# Nanobody substitutions at the TsaE interface

The target is the tRNA threonylcarbamoyladenosine biosynthesis protein TsaE from Pseudomonadota.

Target sequence: MIVESTPDPVVVQAIVWQTEADTRAFARRLAAHPALRNAFIELHGELGAGKTTFVRHLLHALGVHGRIKSPTYAVVEPHEVADLHIWHFDFYRFDDPREWEDAGFRDIFASPGLKLAEWPEKATQYIPRADLAIKIEAMLDESRQVSLSAQTPLGRELLA

Starting nanobody (both chains are numbered sequentially): EVQLVESGGGVVQPGGSLRLSCAASGSTISGGLMAWYRQAPGKQRELVALITDNGTTYSADSVKGRFTISRVNAKDTVYLQMNSLRPEDTALYYCYMLKLVDGSLRGYWGQGTLVTVSS

Here is the predicted structure of the unmutated complex.
């Protein structure tokens, strides 16, 4: 019997982070989910939208200590907590395909662990399909309109 | 002209130690991501360890607890301390720098230094 596979549905949710405490609560909820440990999350939004703030809360909830800065110039910042590898990317300055292969990013994305990418549109041709894409828009009242797109079964699990 | 020059390779017995050095010229290493790669005969090049400009490090699982990457920006030098060496660590070891130059990220490779672990 041949079972025809169906494409994974993309689940889209819209939420609001009224304050940074809401960002933190969402990050803590994700950090508690076992599936996160091997997920790829894309972060979209303009400069100042809150991408790095979300990452900081997520990494802190996972047990990473100290200052969390976006690796805008180095492209990647690794973190390790116990046996969890975490790779924080910022592709803002990325524009040369040779560096994708030479820097070993393809191998990093293929390895176990959590991958977080800011400015993923700068590397669209090279990065794999994200499990969860988070788009953050800052509003005039300083709240954040947040779009969550779960693009894989793992991404849907994270949102459940 | 940016150049990375590795040194410190050699022949060592199993269980021994070596310290590799990589000196940059034509550029500073400040602001750059620094890494060590290795390529054993018949194998693809693999990441061994990396260190960011902020000093955060990563080591591949195969070398974790045995190899330590470090950097001294004032000397434009990155190091790989290799302890408890095993025959499977035998490889050509390459230094790599990824750094912003004229608004674009550019990668630079050293020529490599050979490490042989054998009795």
């Amino acid at each position: 019997m041949i079972v025809e596979s169906t494409p994974d549905p993309v689940v889209v949710q819209a939420i609001v982070w009224q304050t940074e405490a809401d960002t933190r609560a969402f990050a803590r909820r994700l950090a508690a989910h076992p599936a996160l440990r091997n997920a790829f999350i894309e972060l979209h939004g303009e400069l100042g939208a809150g991408k790095t703030t979300f990452v900081r809360h997520l990494l802190h909830a996972l047990g990473v200590h100290g200052r969390i800065k976006s690796p805008t110039y180095a492209v990647v910042e690794p973190h390790e907590v116990a046996d969890l590898h975490i790779w924080h990317f910022d592709f803002y300055r990325f524009d040369d395909p040779r560096e994708w292969e030479d820097a070993g990013f393809r191998d990093i994305f293929a390895s176990p662990g959590l991958k977080l990418a800011e400015w993923p549109e700068k590397a669209t041709q090279y990065i794999p399909r994200a499990d969860l894409a988070i788009k953050i828009e800052a509003m005039l009242d300083e709240s954040r309109q947040v779009s969550l797109s779960a693009q894989t079964p793992l991404g849907r699990e994270l949102l459940a | 002209e940016v150049q990375l020059v590795e040194s410190g390779g050699g022949v060592v017995q199993p269980g021994g130690s070596l310290r590799l050095s990589c000196a940059a010229s034509g550029s500073t290493i400040s602001g750059g991501l620094m890494a060590w790669y290795r390529q054993a005969p018949g194998k693809q090049r693999e990441l061994v360890a990396l260190i960011t400009d902020n000093g955060t490090t990563y080591s591949a699982d195969s070398v974790k607890g045995r190899f330590t990457i470090s950097r001294v920006n004032a000397k434009d030098t990155v190091y790989l301390q290799m302890n408890s060496l095993r025959p499977e660590d035998t490889a050509l070891y390459y230094c790599y720098m990824l750094k912003l130059v004229d608004g674009s990220l550019r990668g630079y490779w050293g020529q490599g230094t050979l490490v042989t672990v054998s009795s």

All structures and binding outcomes here are computed predictions, not measurements.

## The CDR loops

Q: Do the binder substitutions threonine 52 to aspartate and asparagine 54 to glycine hurt binding?

A: Yes, predicted binding suffers, and the starting design stays. In CDR2, Thr52 hydrogen-bonds to target Glu77 and rests against Glu77 and Pro78, while Asn54 grazes Glu77. The variant has no reliable modelled placement. Aspartate may repel the glutamate, but the two effects cannot be separated.

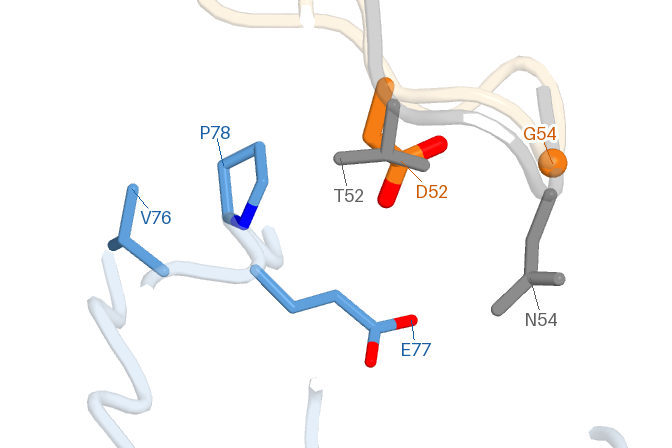
Threonine 52 to aspartate and asparagine 54 to glycine near target Glu77 and Pro78, with old side chains gray, new ones orange and target residues blue. In every panel, a dashed line is a polar contact in that particular model; only those that persist from model to model count as bonds in the text.

Q: Is binding lower or higher after serine 104 to arginine and leucine 105 to tyrosine?

A: Higher, by prediction, and both carry forward. In CDR3, Leu105 leans only on target Val75. Tyrosine adds contact with Arg93, Phe94 and Glu99 and a hydrogen bond to the Tyr73 backbone. Arg104 brushes the target's acidic Asp96 and Glu99, where serine brushed Asp95. Wider coverage and complementary charge may both help.

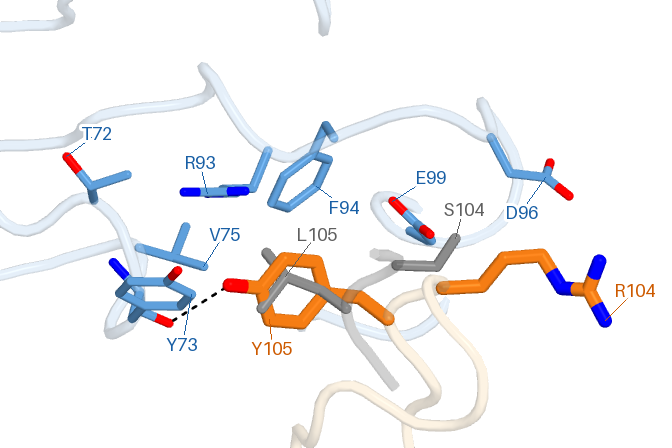
Serine 104 to arginine and leucine 105 to tyrosine, with target Tyr73, Val75, Arg93, Phe94 and Glu99.

Q: Do glycine 32 to serine and leucine 33 to isoleucine give the target a stronger partner?

A: No, a weaker one is predicted, so both are dropped. In CDR1, neither residue at 32 holds a contact. Ile33 settles against target Ala74, which leucine only skims, along with Val76 and Phe105. These contacts do not explain the loss.

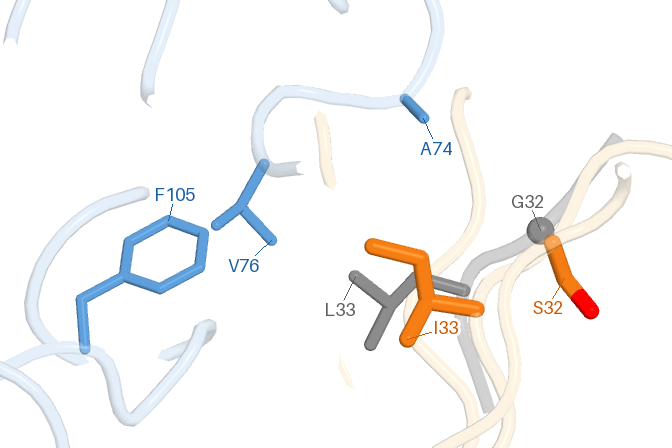
Glycine 32 to serine and leucine 33 to isoleucine, with target Ala74, Val76 and Phe105.

Q: What does threonine 52 to asparagine do to target engagement?

A: Probably nothing, the prediction says, and threonine stays. In the best design so far, Thr52 only grazes the target. Asparagine hydrogen-bonds to target Glu77 and the Val76 backbone, so extra hydrogen bonds need not bring a gain.

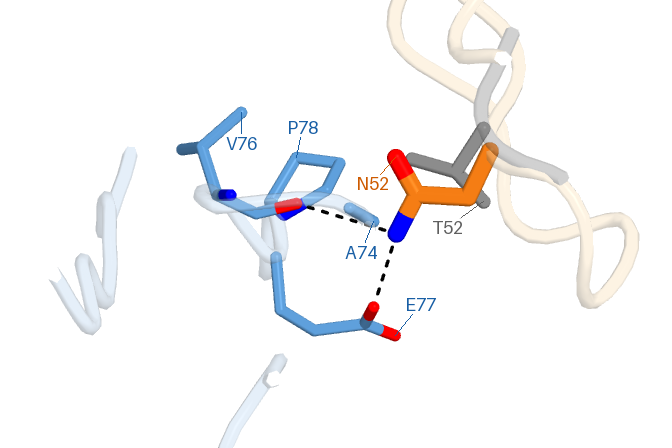
Threonine 52 to asparagine, with target Val76, Glu77 and Pro78.

Q: Which binds more strongly, the best design so far or its variant with threonine 56 to asparagine and glycine 107 to histidine?

A: The variant appears stronger in the prediction, and both substitutions are kept. In CDR2, Asn56 retains threonine's hydrogen bond to target Glu77 and its contact with Pro78, while Thr52 regains its hold on Glu77. In CDR3, Gly107 hardly reaches target Asp102, but histidine lies against Glu99 and Trp100 and hydrogen-bonds to the Glu99 backbone. Either substitution could be responsible.

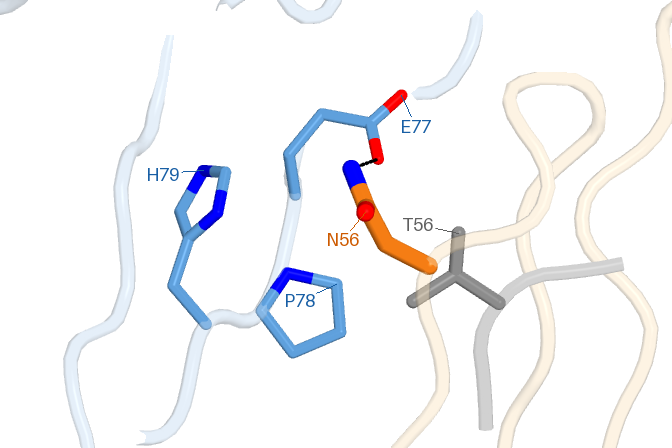
Threonine 56 to asparagine, with target Glu77, Pro78 and His79.

## CDR2 and its neighbours

Q: Is threonine 57 to lysine a help, a hindrance or neither?

A: A predicted help, and it carries forward. Both side chains only skim target Pro78, although binder Trp109 gains contact with target Ala103. Positive charge may suit this acidic surface, but no direct contact explains the gain.

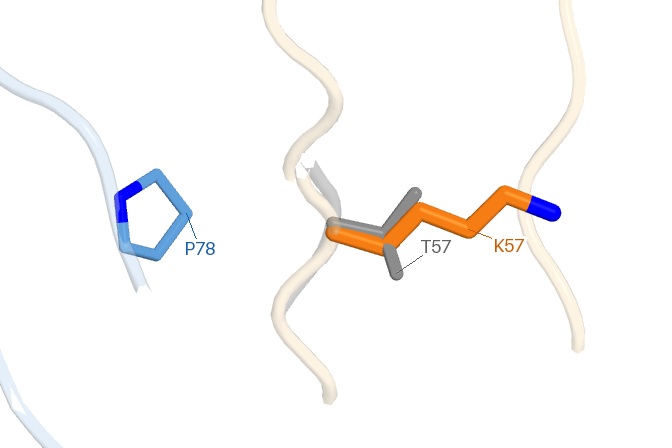
Threonine 57 to lysine beside target Pro78.

Q: Do glycine 32 to leucine and threonine 52 to serine harm binding?

A: Yes, predicted binding drops, and neither is kept. Leu32, like glycine, finds no lasting contact. Ser52 keeps the hydrogen bond to target Glu77 but no longer packs against it, and binder Arg104 loses a salt bridge to target Glu99.

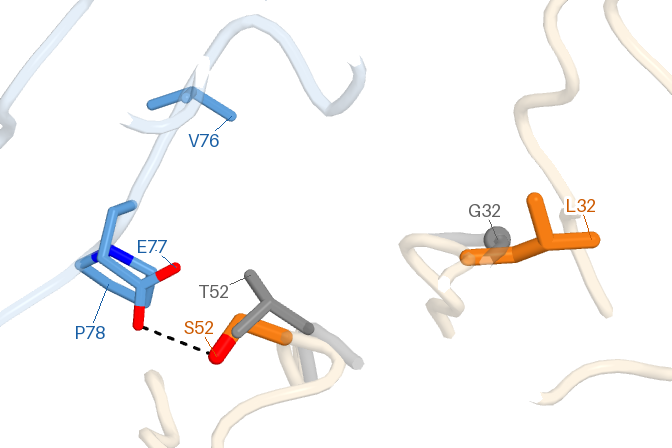
Glycine 32 to leucine and threonine 52 to serine, with target Val76, Glu77 and Pro78.

Q: Is binding lower or higher after threonine 52 to serine alone?

A: Lower, as modelled, so threonine stays. Again the hydrogen bond to target Glu77 survives while the packing disappears. Threonine's methyl group probably supplies a close fit that serine cannot.

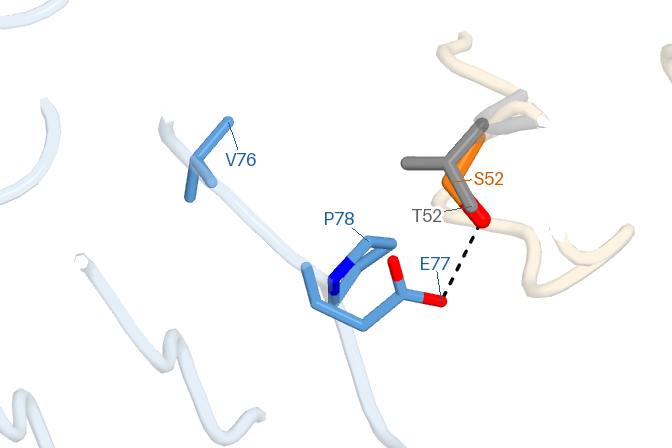
Threonine 52 to serine, with target Val76, Glu77 and Pro78.

Q: Do threonine 52 to phenylalanine and tyrosine 96 to arginine make a stronger partner?

A: No, a far weaker one is predicted, and both are discarded. The variant finds no dependable placement. Phenylalanine cannot hydrogen-bond to target Glu77, and arginine puts a charge where CDR3's Tyr96 meets the nonpolar target Ala103. Either could disrupt the fit.

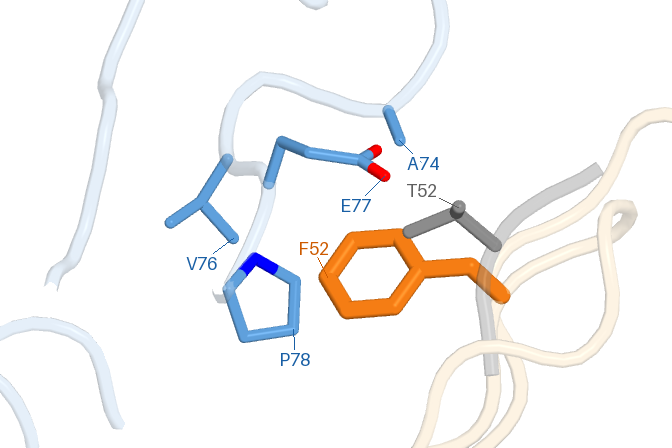
Threonine 52 to phenylalanine, with target Val76, Glu77 and Pro78.

## The Glu99 helix and the Glu77 strand

Q: What follows for engagement from returning histidine 107 to glycine?

A: Weaker engagement is expected, so histidine stays. Glycine's backbone still hydrogen-bonds to target Glu99, but the ring's packing on Glu99 and Trp100 is gone, and binder Leu98 also leaves Trp100. This isolates a benefit of His107, probably from covering the helix.

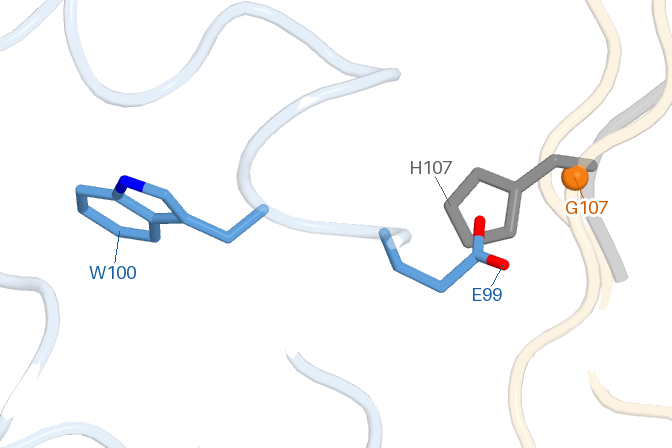
Histidine 107 to glycine, with target Glu99 and Trp100.

Q: How does threonine 52 to serine with asparagine 54 to serine rank against the best design so far?

A: The best design so far is predicted to bind more strongly and stays. Both serines hydrogen-bond to target Glu77, but neither packs against it as the original residues do. The substitution at 52 could account for the loss by itself.

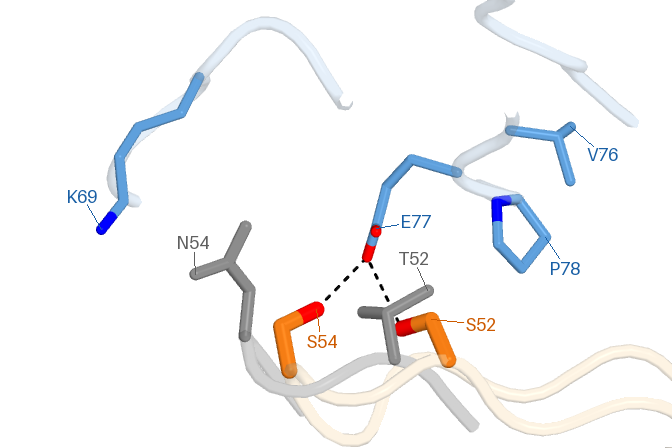
Threonine 52 and asparagine 54 each changed to serine, with target Lys69, Glu77 and Pro78.

Q: What is the verdict on glycine 32 to leucine with asparagine 54 to serine?

A: A large predicted hindrance, and both are dropped. Leu32 again has no lasting contact, and Ser54 keeps only the hydrogen bond to target Glu77. Farther away, binder Arg104 and His107 lose their polar links to target Glu99. Neither substitution can be singled out.

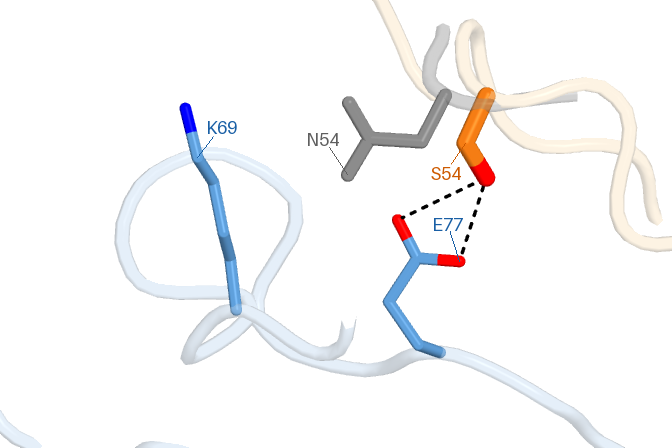
Asparagine 54 to serine, with target Lys69 and Glu77.

## CDR3 and CDR1 around Trp100 and Phe105

Q: Does glycine 103 to arginine hurt binding?

A: Yes, predicted binding suffers badly, and glycine stays. Gly103 holds no contact, and arginine merely brushes target Asp95, while binder Leu98 and Tyr105 both lose target Trp100. Glycine may allow a CDR3 turn that positions those side chains.

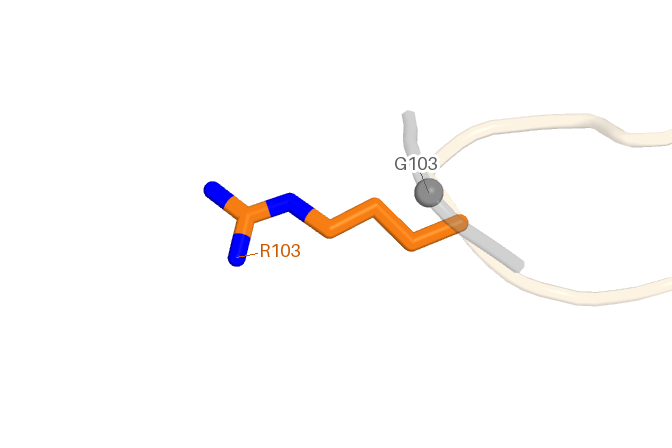
Glycine 103 to arginine, with no target residue near enough to draw.

Q: Is binding lower or higher after leucine 33 to isoleucine alone?

A: Much lower, by prediction, so leucine stays. Isoleucine keeps leucine's contact with target Phe105 and adds Ala74. However, the hydrogen bond from the binder's framework Tyr37 slips from the target's Ala103 backbone to Gly104, and binder Leu98 loses Trp100. Branching nearer the backbone may shift how the surfaces meet.

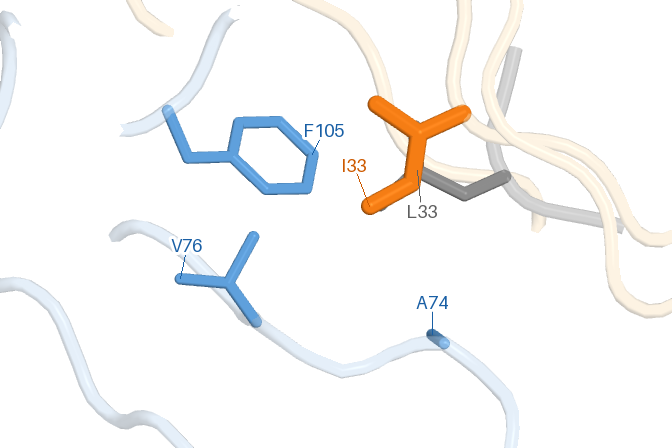
Leucine 33 to isoleucine, with target Ala74, Val76 and Phe105.

Q: Do leucine 98 to phenylalanine and tyrosine 105 to phenylalanine yield a stronger partner?

A: No, the modelled partner is weaker, and neither is kept. Position 98 trades target Trp100 for Val75, Phe94 and Phe105. Binder position 105 also leaves Trp100 and, lacking a hydroxyl, loses tyrosine's hydrogen bonds to the target's Thr72 and Tyr73 backbone. The new nonpolar contacts apparently do not compensate.

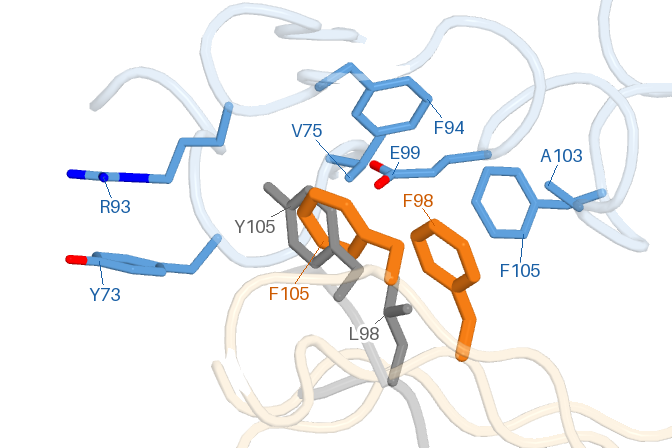
Leucine 98 and tyrosine 105 each changed to phenylalanine, with target Tyr73, Val75, Arg93, Phe94 and Phe105.

Q: How do tyrosine 58 to histidine and tyrosine 105 to glutamine affect engagement?

A: Far weaker engagement is predicted, and both tyrosines stay. In CDR2, His58 keeps target Pro78 and Trp87 but loses His85, as does binder Asp61. Gln105 hydrogen-bonds to the target's Arg93 and Asp95 backbone, abandoning Thr72, Tyr73 and Trp100. Losses at either site may contribute.

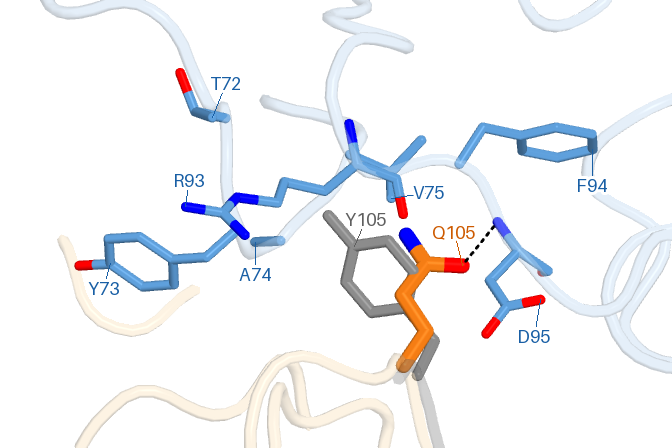
Tyrosine 105 to glutamine, with target Thr72, Tyr73, Arg93, Phe94 and Asp95.

Q: Which ranks higher, leucine 98 to phenylalanine with tyrosine 105 to leucine, or the best design so far?

A: The best design so far stays, with far stronger predicted binding. Phe98 again leaves target Trp100, for Val75 and Phe105. Leu105 meets target Val75, Phe94 and Glu99 but loses the bonds to Thr72 and Tyr73, and the Arg104 salt bridge disappears. The drop exceeds that with phenylalanine at both positions, suggesting that a ring at 105 matters.

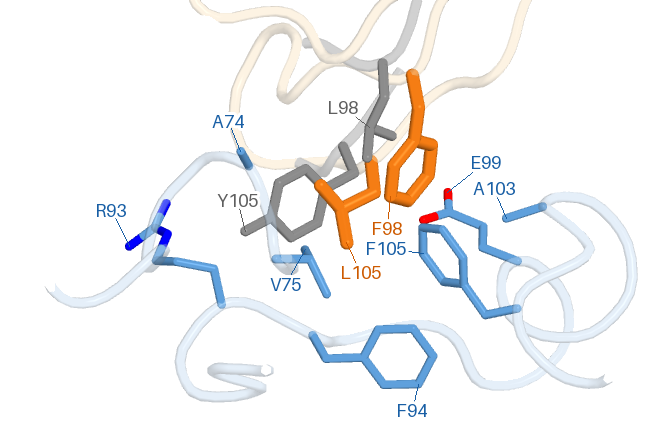
Leucine 98 to phenylalanine and tyrosine 105 to leucine, with target Val75, Phe94, Glu99 and Phe105.

## The whole interface

The overall best design carries Asn56, Lys57, Arg104, Tyr105 and His107. Its modelled interface is confident, and it is predicted to bind far better than the start.

Final sequence: EVQLVESGGGVVQPGGSLRLSCAASGSTISGGLMAWYRQAPGKQRELVALITDNGNKYSADSVKGRFTISRVNAKDTVYLQMNSLRPEDTALYYCYMLKLVDGRYRHYWGQGTLVTVSS

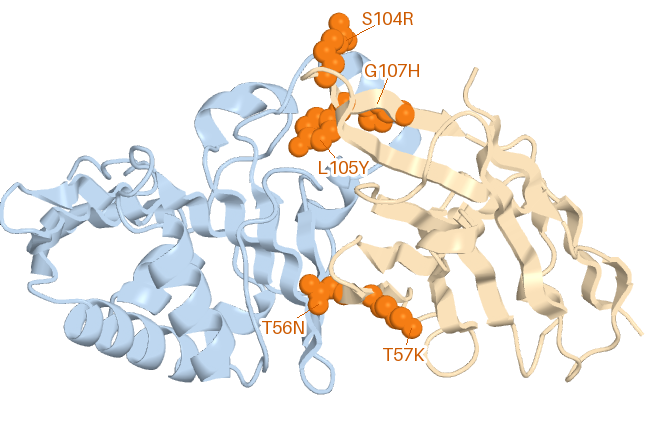
The final complex, with the target pale blue, the binder pale orange and side chains that differ from the start as orange spheres.

Around target Glu77, the predictions favor compact, neutral hydrogen-bond donors that also fit closely: Thr52, Asn54 and Asn56. Nearby, binder Tyr58 covers target Pro78, His85 and Trp87, and Lys64 pairs with Glu80. Lysine is favored at 57, for unclear reasons.

Around target Glu99 and Trp100, they favor leucine at 98, a ring such as His107, and Tyr105, which also reaches the target's Thr72 and Tyr73 backbone. Arg104 supplies a counter-charge, though its effect is never isolated. Binder Leu33 meets target Phe105, while Tyr37, Tyr96 and Trp109 surround target Ala103.

The predictions argue against serine at 52, isoleucine at 33, arginine at 103 and glycine at 107. On evidence from paired substitutions only, they also discourage aspartate or phenylalanine at 52 and replacing Gly32, Asn54, Tyr58, Tyr96, Leu98 or Tyr105.